The binder covers a patch of β-strands and neighboring loops on a DUF167 domain-containing protein from the Patescibacteria group. This surface mixes tyrosine and leucine side chains with positive charges, beside a loop that carries histidines.

The target sequence is: MYVKVRVISGSKKEEVIVEKPNYFKIFVHEKAKQNLANKRILEIIAKQYNVLPKQVRIINGHHSPSKLLSVDV

The starting design, an 83-residue minibinder, is: GSSRLERIAERVKEFFRRYYPRAAELVRRAGGDPEKFSDLYVLKEYFEDILEDVDDIDDEPEAEEKLEDMESAFELMERIARQ

Backbone model:
Amino acid sequence: MYVKVRVISGSKKEEVIVEKPNYFKIFVHEKAKQNLANKRILEIIAKQYNVLPKQVRIINGHHSPSKLLSVDV
Amino acid sequence: GSSRLERIAERVKEFFRRYYPRAAELVRRAGGDPEKFSDLYVLKEYFEDILEDVDDIDDEPEAEEKLEDMESAFELMERIARQ
């Protein structure tokens, strides 16, 4: 199943907003273009769907604030 | 230089104009299958997001990534529709 994420980077506070089913706005400390931000995004989405991080993959937007993810449920 | 960025952005816009009607049709035709519809709808919105972002890119590698991402998202939509 596919999930869309918009990343807001450089935030003082990590926050997850569910805009609508399978669409998230995520505030992170890390830069959206960096591997650390991507790793944190995978962990956050895995928690939302109650799956392991290895069950979540970035399909598109590795270097973009607009990301497409797959969740293996 | 900057003319390459403009050409890449124009290719993204051309791809969108050409294939967005088909992407919208795939979503419409999936209306009887909730899981397929949900995935196709997410992908169609992602396809739209790429277009919205494309003029803000000032880096050629990022621009090339946007074009690849748009093409990939559409191919994925067609694959889901066939399932």
């Amino acid at each position: 199943m596919y999930v869309k994420v918009r990343v807001i980077s450089g935030s003082k506070k990590e926050e997850v907003i569910v805009e609508k089913p399978n669409y998230f706005k995520i505030f992170v400390h890390e830069k959206a273009k960096q591997n650390l931000a991507n790793k944190r995004i995978l962990e956050i989405i895995a928690k939302q769907y109650n799956v392991l991080p290895k069950q979540v993959r970035i399909i598109n937007g590795h270097h973009s604030p607009s990301k497409l993810l797959s969740v293996d449920v | 230089g900057s003319s390459r960025l403009e050409r890449i952005a124009e290719r993204v816009k051309e791809f969108f104009r050409r294939y967005y009607p088909r992407a919208a049709e795939l979503v419409r035709r999936a209306g009887g299958d909730p899981e397929k519809f949900s995935d196709l709808y997410v992908l169609k919105e992602y396809f739209e997001d790429i277009l919205e972002d494309v003029d803000d890119i000032d880096d050629e590698p990022e621009a090339e990534e946007k074009l690849e991402d748009m093409e990939s998202a559409f191919e994925l939509m067609e694959r889901i529709a066939r399932q």

The binder's second helix lies across target Tyr2, Lys4, Arg6 and Leu68, while its third helix meets the target from Asn60 to Ser64. All structures and outcomes here are computed, with a prediction rather than an assay deciding each result. Each trial mutates the binder and is compared with the parent sequence, the best design so far.

Trial 1 combines Y46Q and E65L, and is predicted to destabilize the complex greatly. In helix 2, Tyr46 rests against target Lys4, Asn60 and Ser66 through Leu68, and glutamine trades most of that packing for hydrogen bonds. In helix 3, leucine still touches target His63 but cannot hydrogen-bond to it as Glu65 does. Either loss could be responsible.

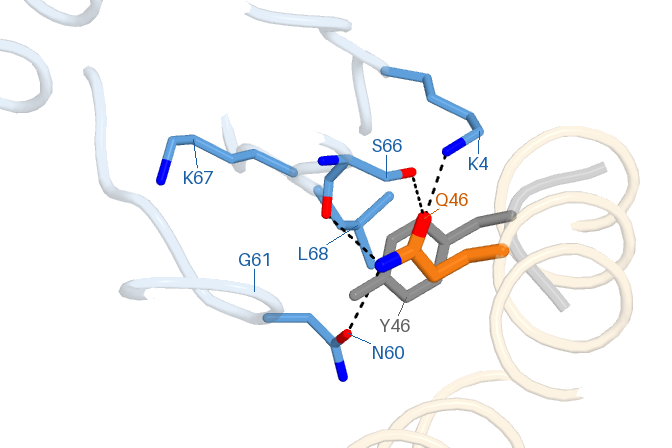
Y46Q is shown with the old side chain in gray, the new one in orange, and target residues, including Lys4, Asn60 and Leu68, in blue. The close-ups each come from a single predicted structure, whose polar contacts are dashed; some don't hold up in repeat predictions, and the text doesn't count them.

Trial 2, D39N with Y46F, is disfavored by the calculation. In helix 2, asparagine keeps Asp39's hydrogen bond to the backbone of target Tyr2 but loses contact with target Met1. Phenylalanine preserves the ring's packing, while binder Asp69 loses its backbone hydrogen bond to target Asn60.

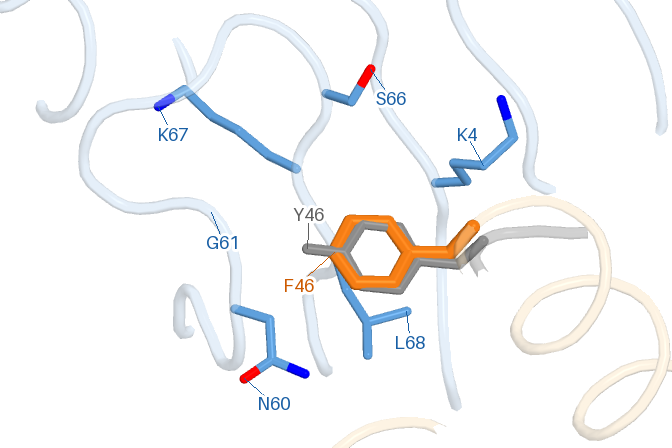
Y46F is shown among target Lys4, Asn60, Lys67 and Leu68.

Trial 3 introduces D53Y and E65H, and predicted affinity is much lower. Asp53 in helix 2 forms a salt bridge with target Arg6 and a hydrogen bond with target Ser66, whereas tyrosine finds no lasting partner. His65 leans on target His63 without glutamate's hydrogen bonds, so both mutations remove polar anchors.

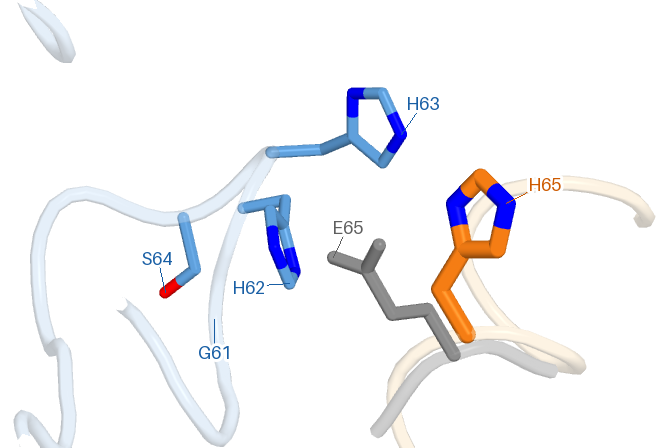
E65H is shown beside the target loop from Gly61 to Ser64.

In trial 4, D39N and L43I leave predicted affinity about the same. Asn39 again holds the backbone of target Tyr2 and lets go of Met1. One helical turn along, isoleucine keeps leucine's hydrophobic contact with target Leu68 and also reaches Tyr2, with no net benefit for the pair.

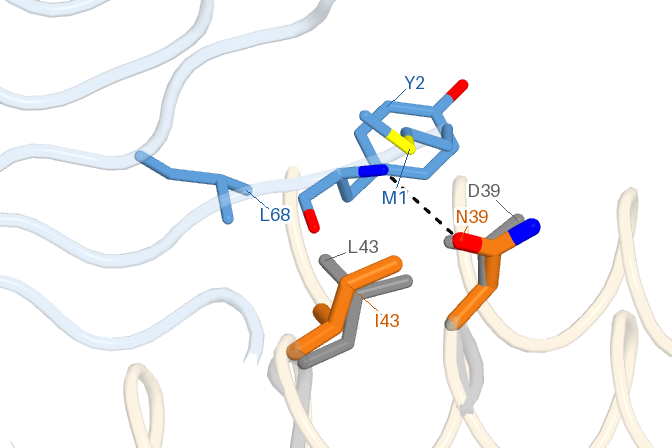
D39N and L43I are shown with target Met1, Tyr2 and Leu68.

Trial 5 makes Y41E, which is predicted to stabilize the complex. This helix 2 position is peripheral: tyrosine grazes target Lys20, and glutamate grazes target Tyr23. However, binder Val42 and Glu45 now settle against that Tyr23, with Glu45 adding a hydrogen bond, so the benefit may come through the neighbors. Y41E joins the parent sequence.

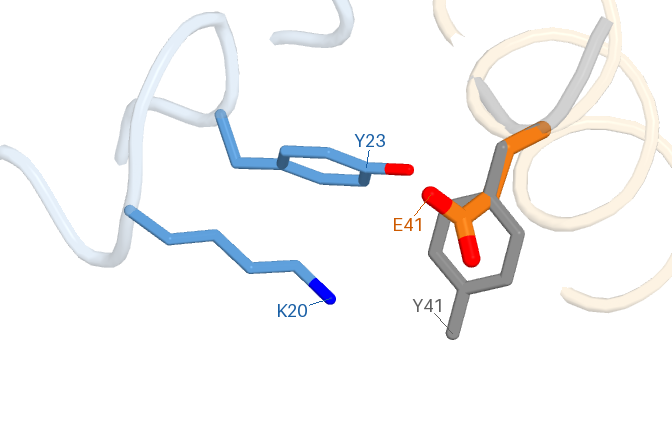
Y41E is shown near target Lys20 and Tyr23.

Trial 6, K66F in helix 3, makes little difference to the calculation. Lysine's hydrogen bond to target Ser64 gives way to a glancing contact from the ring, suggesting that this bond contributes little.

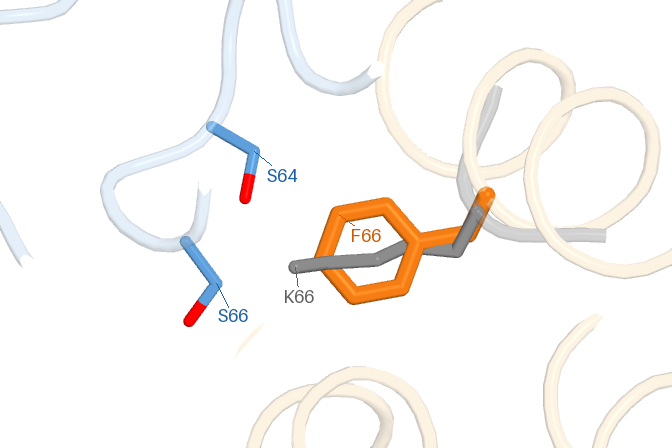
K66F is shown near target Ser64 and Ser66.

Trial 7 pairs E62L with I80T in helix 3, and predicted affinity is higher. Position 62 exchanges a salt bridge with target Lys33 for packing against target His63. Thr80 largely withdraws from target Tyr2, which binder Leu43 now contacts. Covering a histidine ring may be worth more than a salt bridge that competes with water, but neither mutation is tested alone. Both are carried forward.

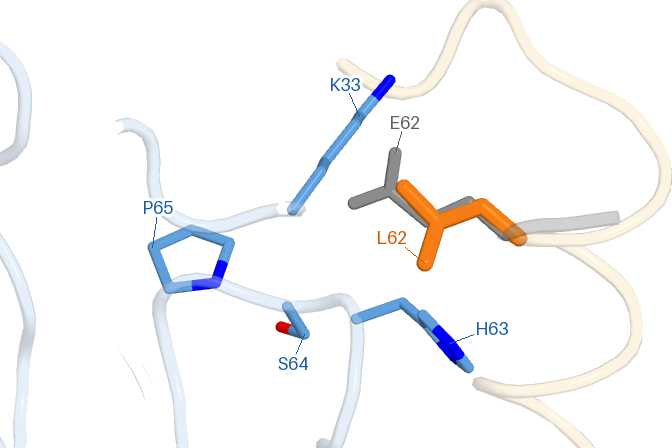
E62L is shown with target Lys33, His63, Ser64 and Pro65.

In trial 8, D39M and T80V are predicted to destabilize the complex. Methionine touches target Tyr2 but loses the backbone hydrogen bond and the Met1 contact, and binder Val42 slips off target Lys4. Valine, like threonine, only brushes target Tyr2, making position 39 the likelier cause.

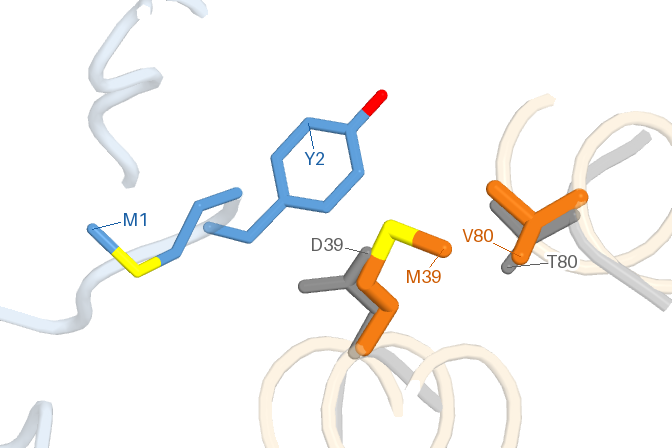
D39M and T80V are shown with target Met1 and Tyr2.

Trial 9 tries Y46E with D49S in helix 2, and predicted affinity is essentially unchanged. Glu46 takes over Asp49's salt bridge to target Lys4 and hydrogen-bonds to target Asn60, while Ser49 hydrogen-bonds to the same lysine. These interactions may offset losing the ring and binder Asp53's links to target Arg6 and Ser66.

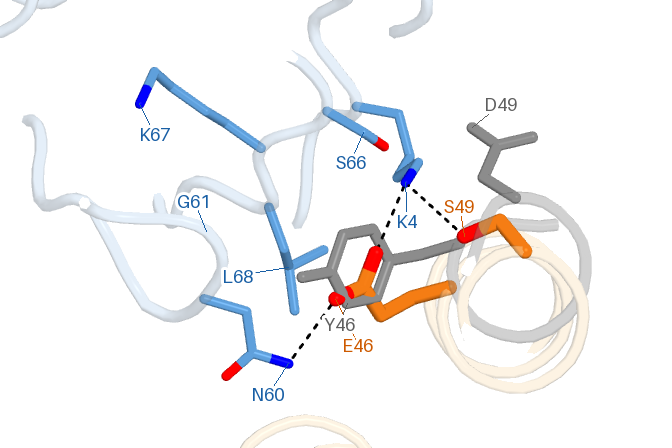
Y46E and D49S are shown with target Lys4, Asn60, Ser66 and Leu68.

Trial 10, Y20R with D56G, is neutral in the calculation. These positions, in helices 1 and 2 respectively, make no persistent contact with the target before or after mutation.

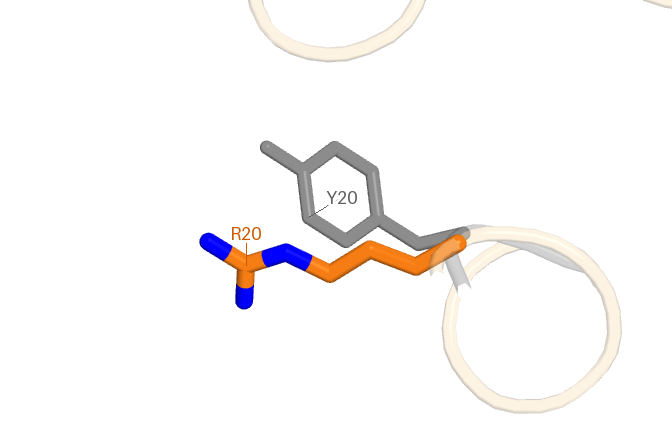
Y20R is shown with no target residue close enough to draw.

Trial 11 combines Y46L and D49N, and is strongly disfavored by the calculation. The variant cannot be placed reliably on the target, so its contacts are unknown. One inference is that removing both the ring and the negative charge beside target Lys4 is too costly without a replacement such as the glutamate of trial 9.

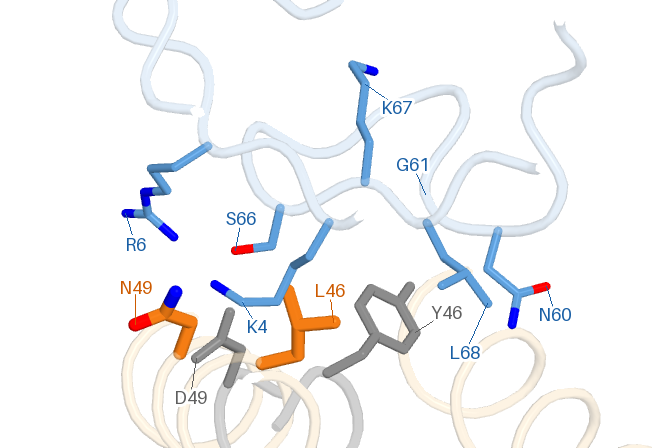
Y46L and D49N are laid onto the parent's pose, near target Lys4, Arg6, Asn60 and Leu68.

With D39E and L62A in trial 12, predicted affinity is lower. Glutamate keeps the charge but misses the backbone of target Tyr2, perhaps because it is too long. Alanine loses leucine's contact with target His63. A new hydrogen bond from binder Ser72 to target Asn60 apparently does not compensate.

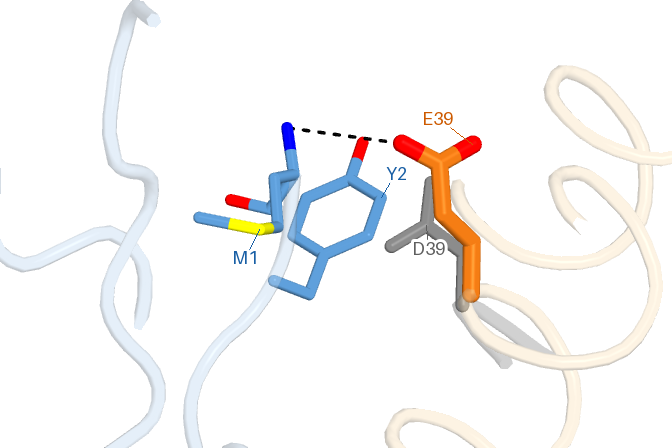
D39E is shown beside target Met1 and Tyr2.

Trial 13 makes D39S alone and is predicted to destabilize the complex. Serine still touches target Tyr2, but the backbone hydrogen bond and the Met1 contact disappear, and binder Leu76 also loses that tyrosine. The hydroxyl probably lacks aspartate's reach.

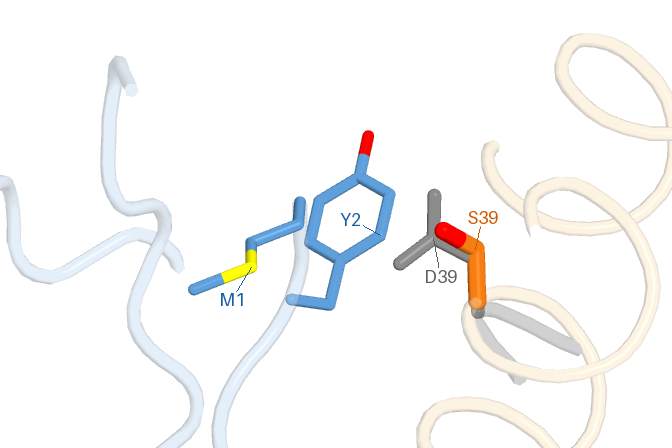
D39S is shown beside target Met1 and Tyr2.

Trial 14 makes D39N alone, and predicted affinity holds steady. Asparagine gives up the charge and the contact with target Met1, yet keeps the hydrogen bond to the target Tyr2 backbone. Set beside serine and glutamate, this suggests that the bond and its geometry matter more than charge.

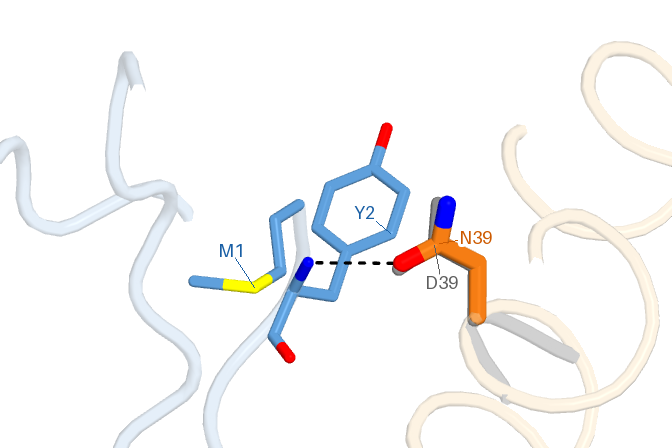
D39N is shown beside target Met1 and Tyr2.

In trial 15, D39L and D49P are predicted to destabilize the complex severely. No dependable binding arrangement emerges, leaving only chemistry as a guide. Leucine's side chain cannot hydrogen-bond to target Tyr2, while proline removes the charge facing target Lys4 and may distort helix 2.

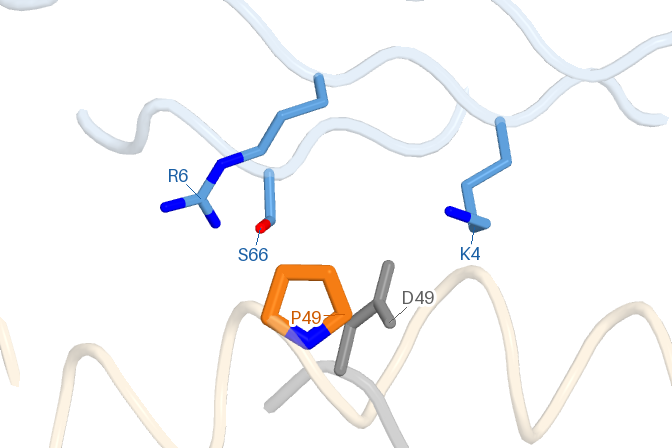
D49P is laid onto the parent's pose, near target Lys4, Arg6 and Ser66.

Trial 16, E45S with A73S, is favored by the calculation. In helix 2, Ser45 gives up glutamate's salt bridge to target Lys20 and hydrogen bond to target Tyr23, but hydrogen-bonds to target Lys4 and stays against Tyr23. Binder Tyr46 gains a hydrogen bond to the backbone of target Gly61. In helix 3, position 73 only skims target Asn60 either way. The contacts point toward position 45, although the pair is never separated. Both mutations enter the parent sequence.

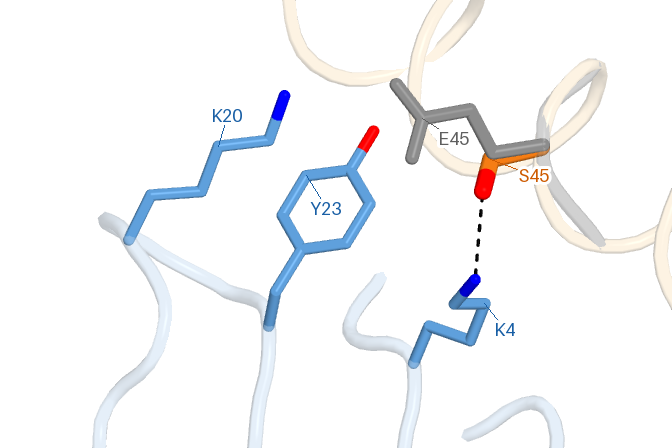
E45S is shown with target Lys4, Lys20 and Tyr23.

Trial 17 introduces S45Y and E65H, and predicted affinity is far lower. The bulky Tyr45 lies against target Lys20 and Tyr23 and abandons Lys4. Binder Glu41 and Val42 lose contacts with target Tyr23, and Tyr46 loses its bond to target Gly61. Meanwhile, His65 scarcely reaches target His63, so the damage may come from either helix.

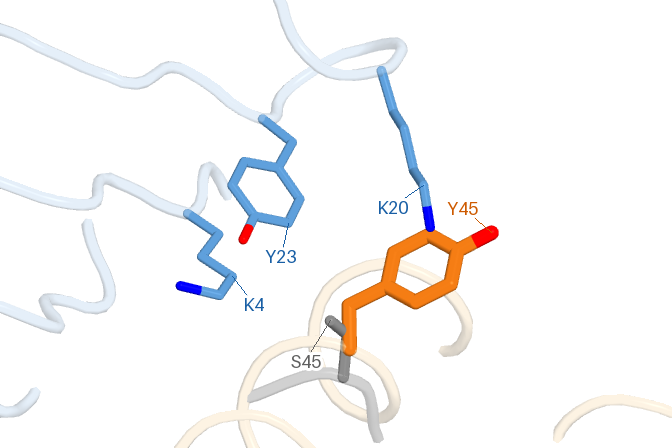
S45Y is shown with target Lys4, Lys20 and Tyr23.

Trial 18 makes Y46F alone, with no appreciable change in predicted affinity. The ring stays against target Asn60, Lys67 and Leu68, though the Lys4 contact and the Gly61 hydrogen bond are lost. The hydroxyl therefore seems dispensable here. Both mutations of trial 2 are thus tolerated singly in later parents, and the contacts do not clearly explain their earlier joint penalty.

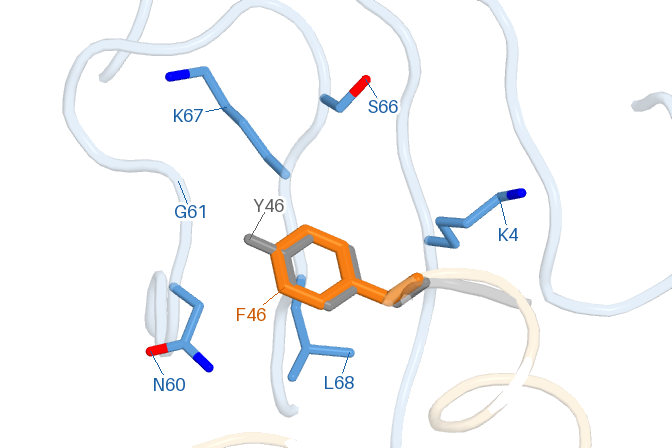
Y46F is shown with target Lys4, Asn60, Gly61 and Leu68.

The best design is that of trial 16, carrying Y41E, E45S, E62L, A73S and I80T. Its predicted affinity is much higher than that of the starting design, and its interface is modelled with confidence.

Its sequence is: GSSRLERIAERVKEFFRRYYPRAAELVRRAGGDPEKFSDLEVLKSYFEDILEDVDDIDDEPLAEEKLEDMESSFELMERTARQ

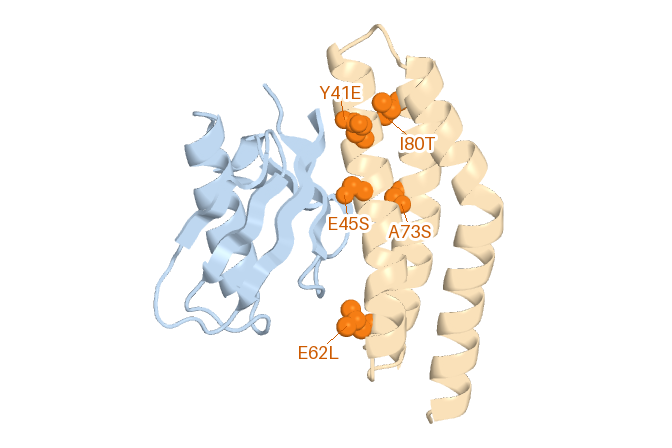
The whole final complex is shown with the target in pale blue, the binder in pale orange, and side chains that differ from the start as orange spheres.

Along binder helix 2, the predictions favor aspartate or asparagine at position 39, sized to hydrogen-bond to the backbone of target Tyr2. Hydrophobic side chains at 42 and 43 cover target Tyr2, Tyr23 and Leu68. Glutamate at 41 is favored near target Tyr23, as is serine at 45 when accompanied by Ser73. Around target Lys4, an aromatic ring at 46 with aspartate at 49 works well, and glutamate with serine is a comparable alternative. Binder Asp53 pairs with target Arg6, although one variant loses that bridge at no net cost.

Along helix 3, the predictions favor leucine at 62, introduced together with Thr80, and glutamate at 65, both meeting target His63. Binder Asp69 and Leu76 also contact the target but remain untested. The changes to avoid are those that break the backbone hydrogen bond at 39 or remove both ring and charge from 46 and 49. Proline within helix 2, bulk at 45 or 53, and replacements of Glu65 also appear only in strongly disfavored designs, though always alongside another mutation.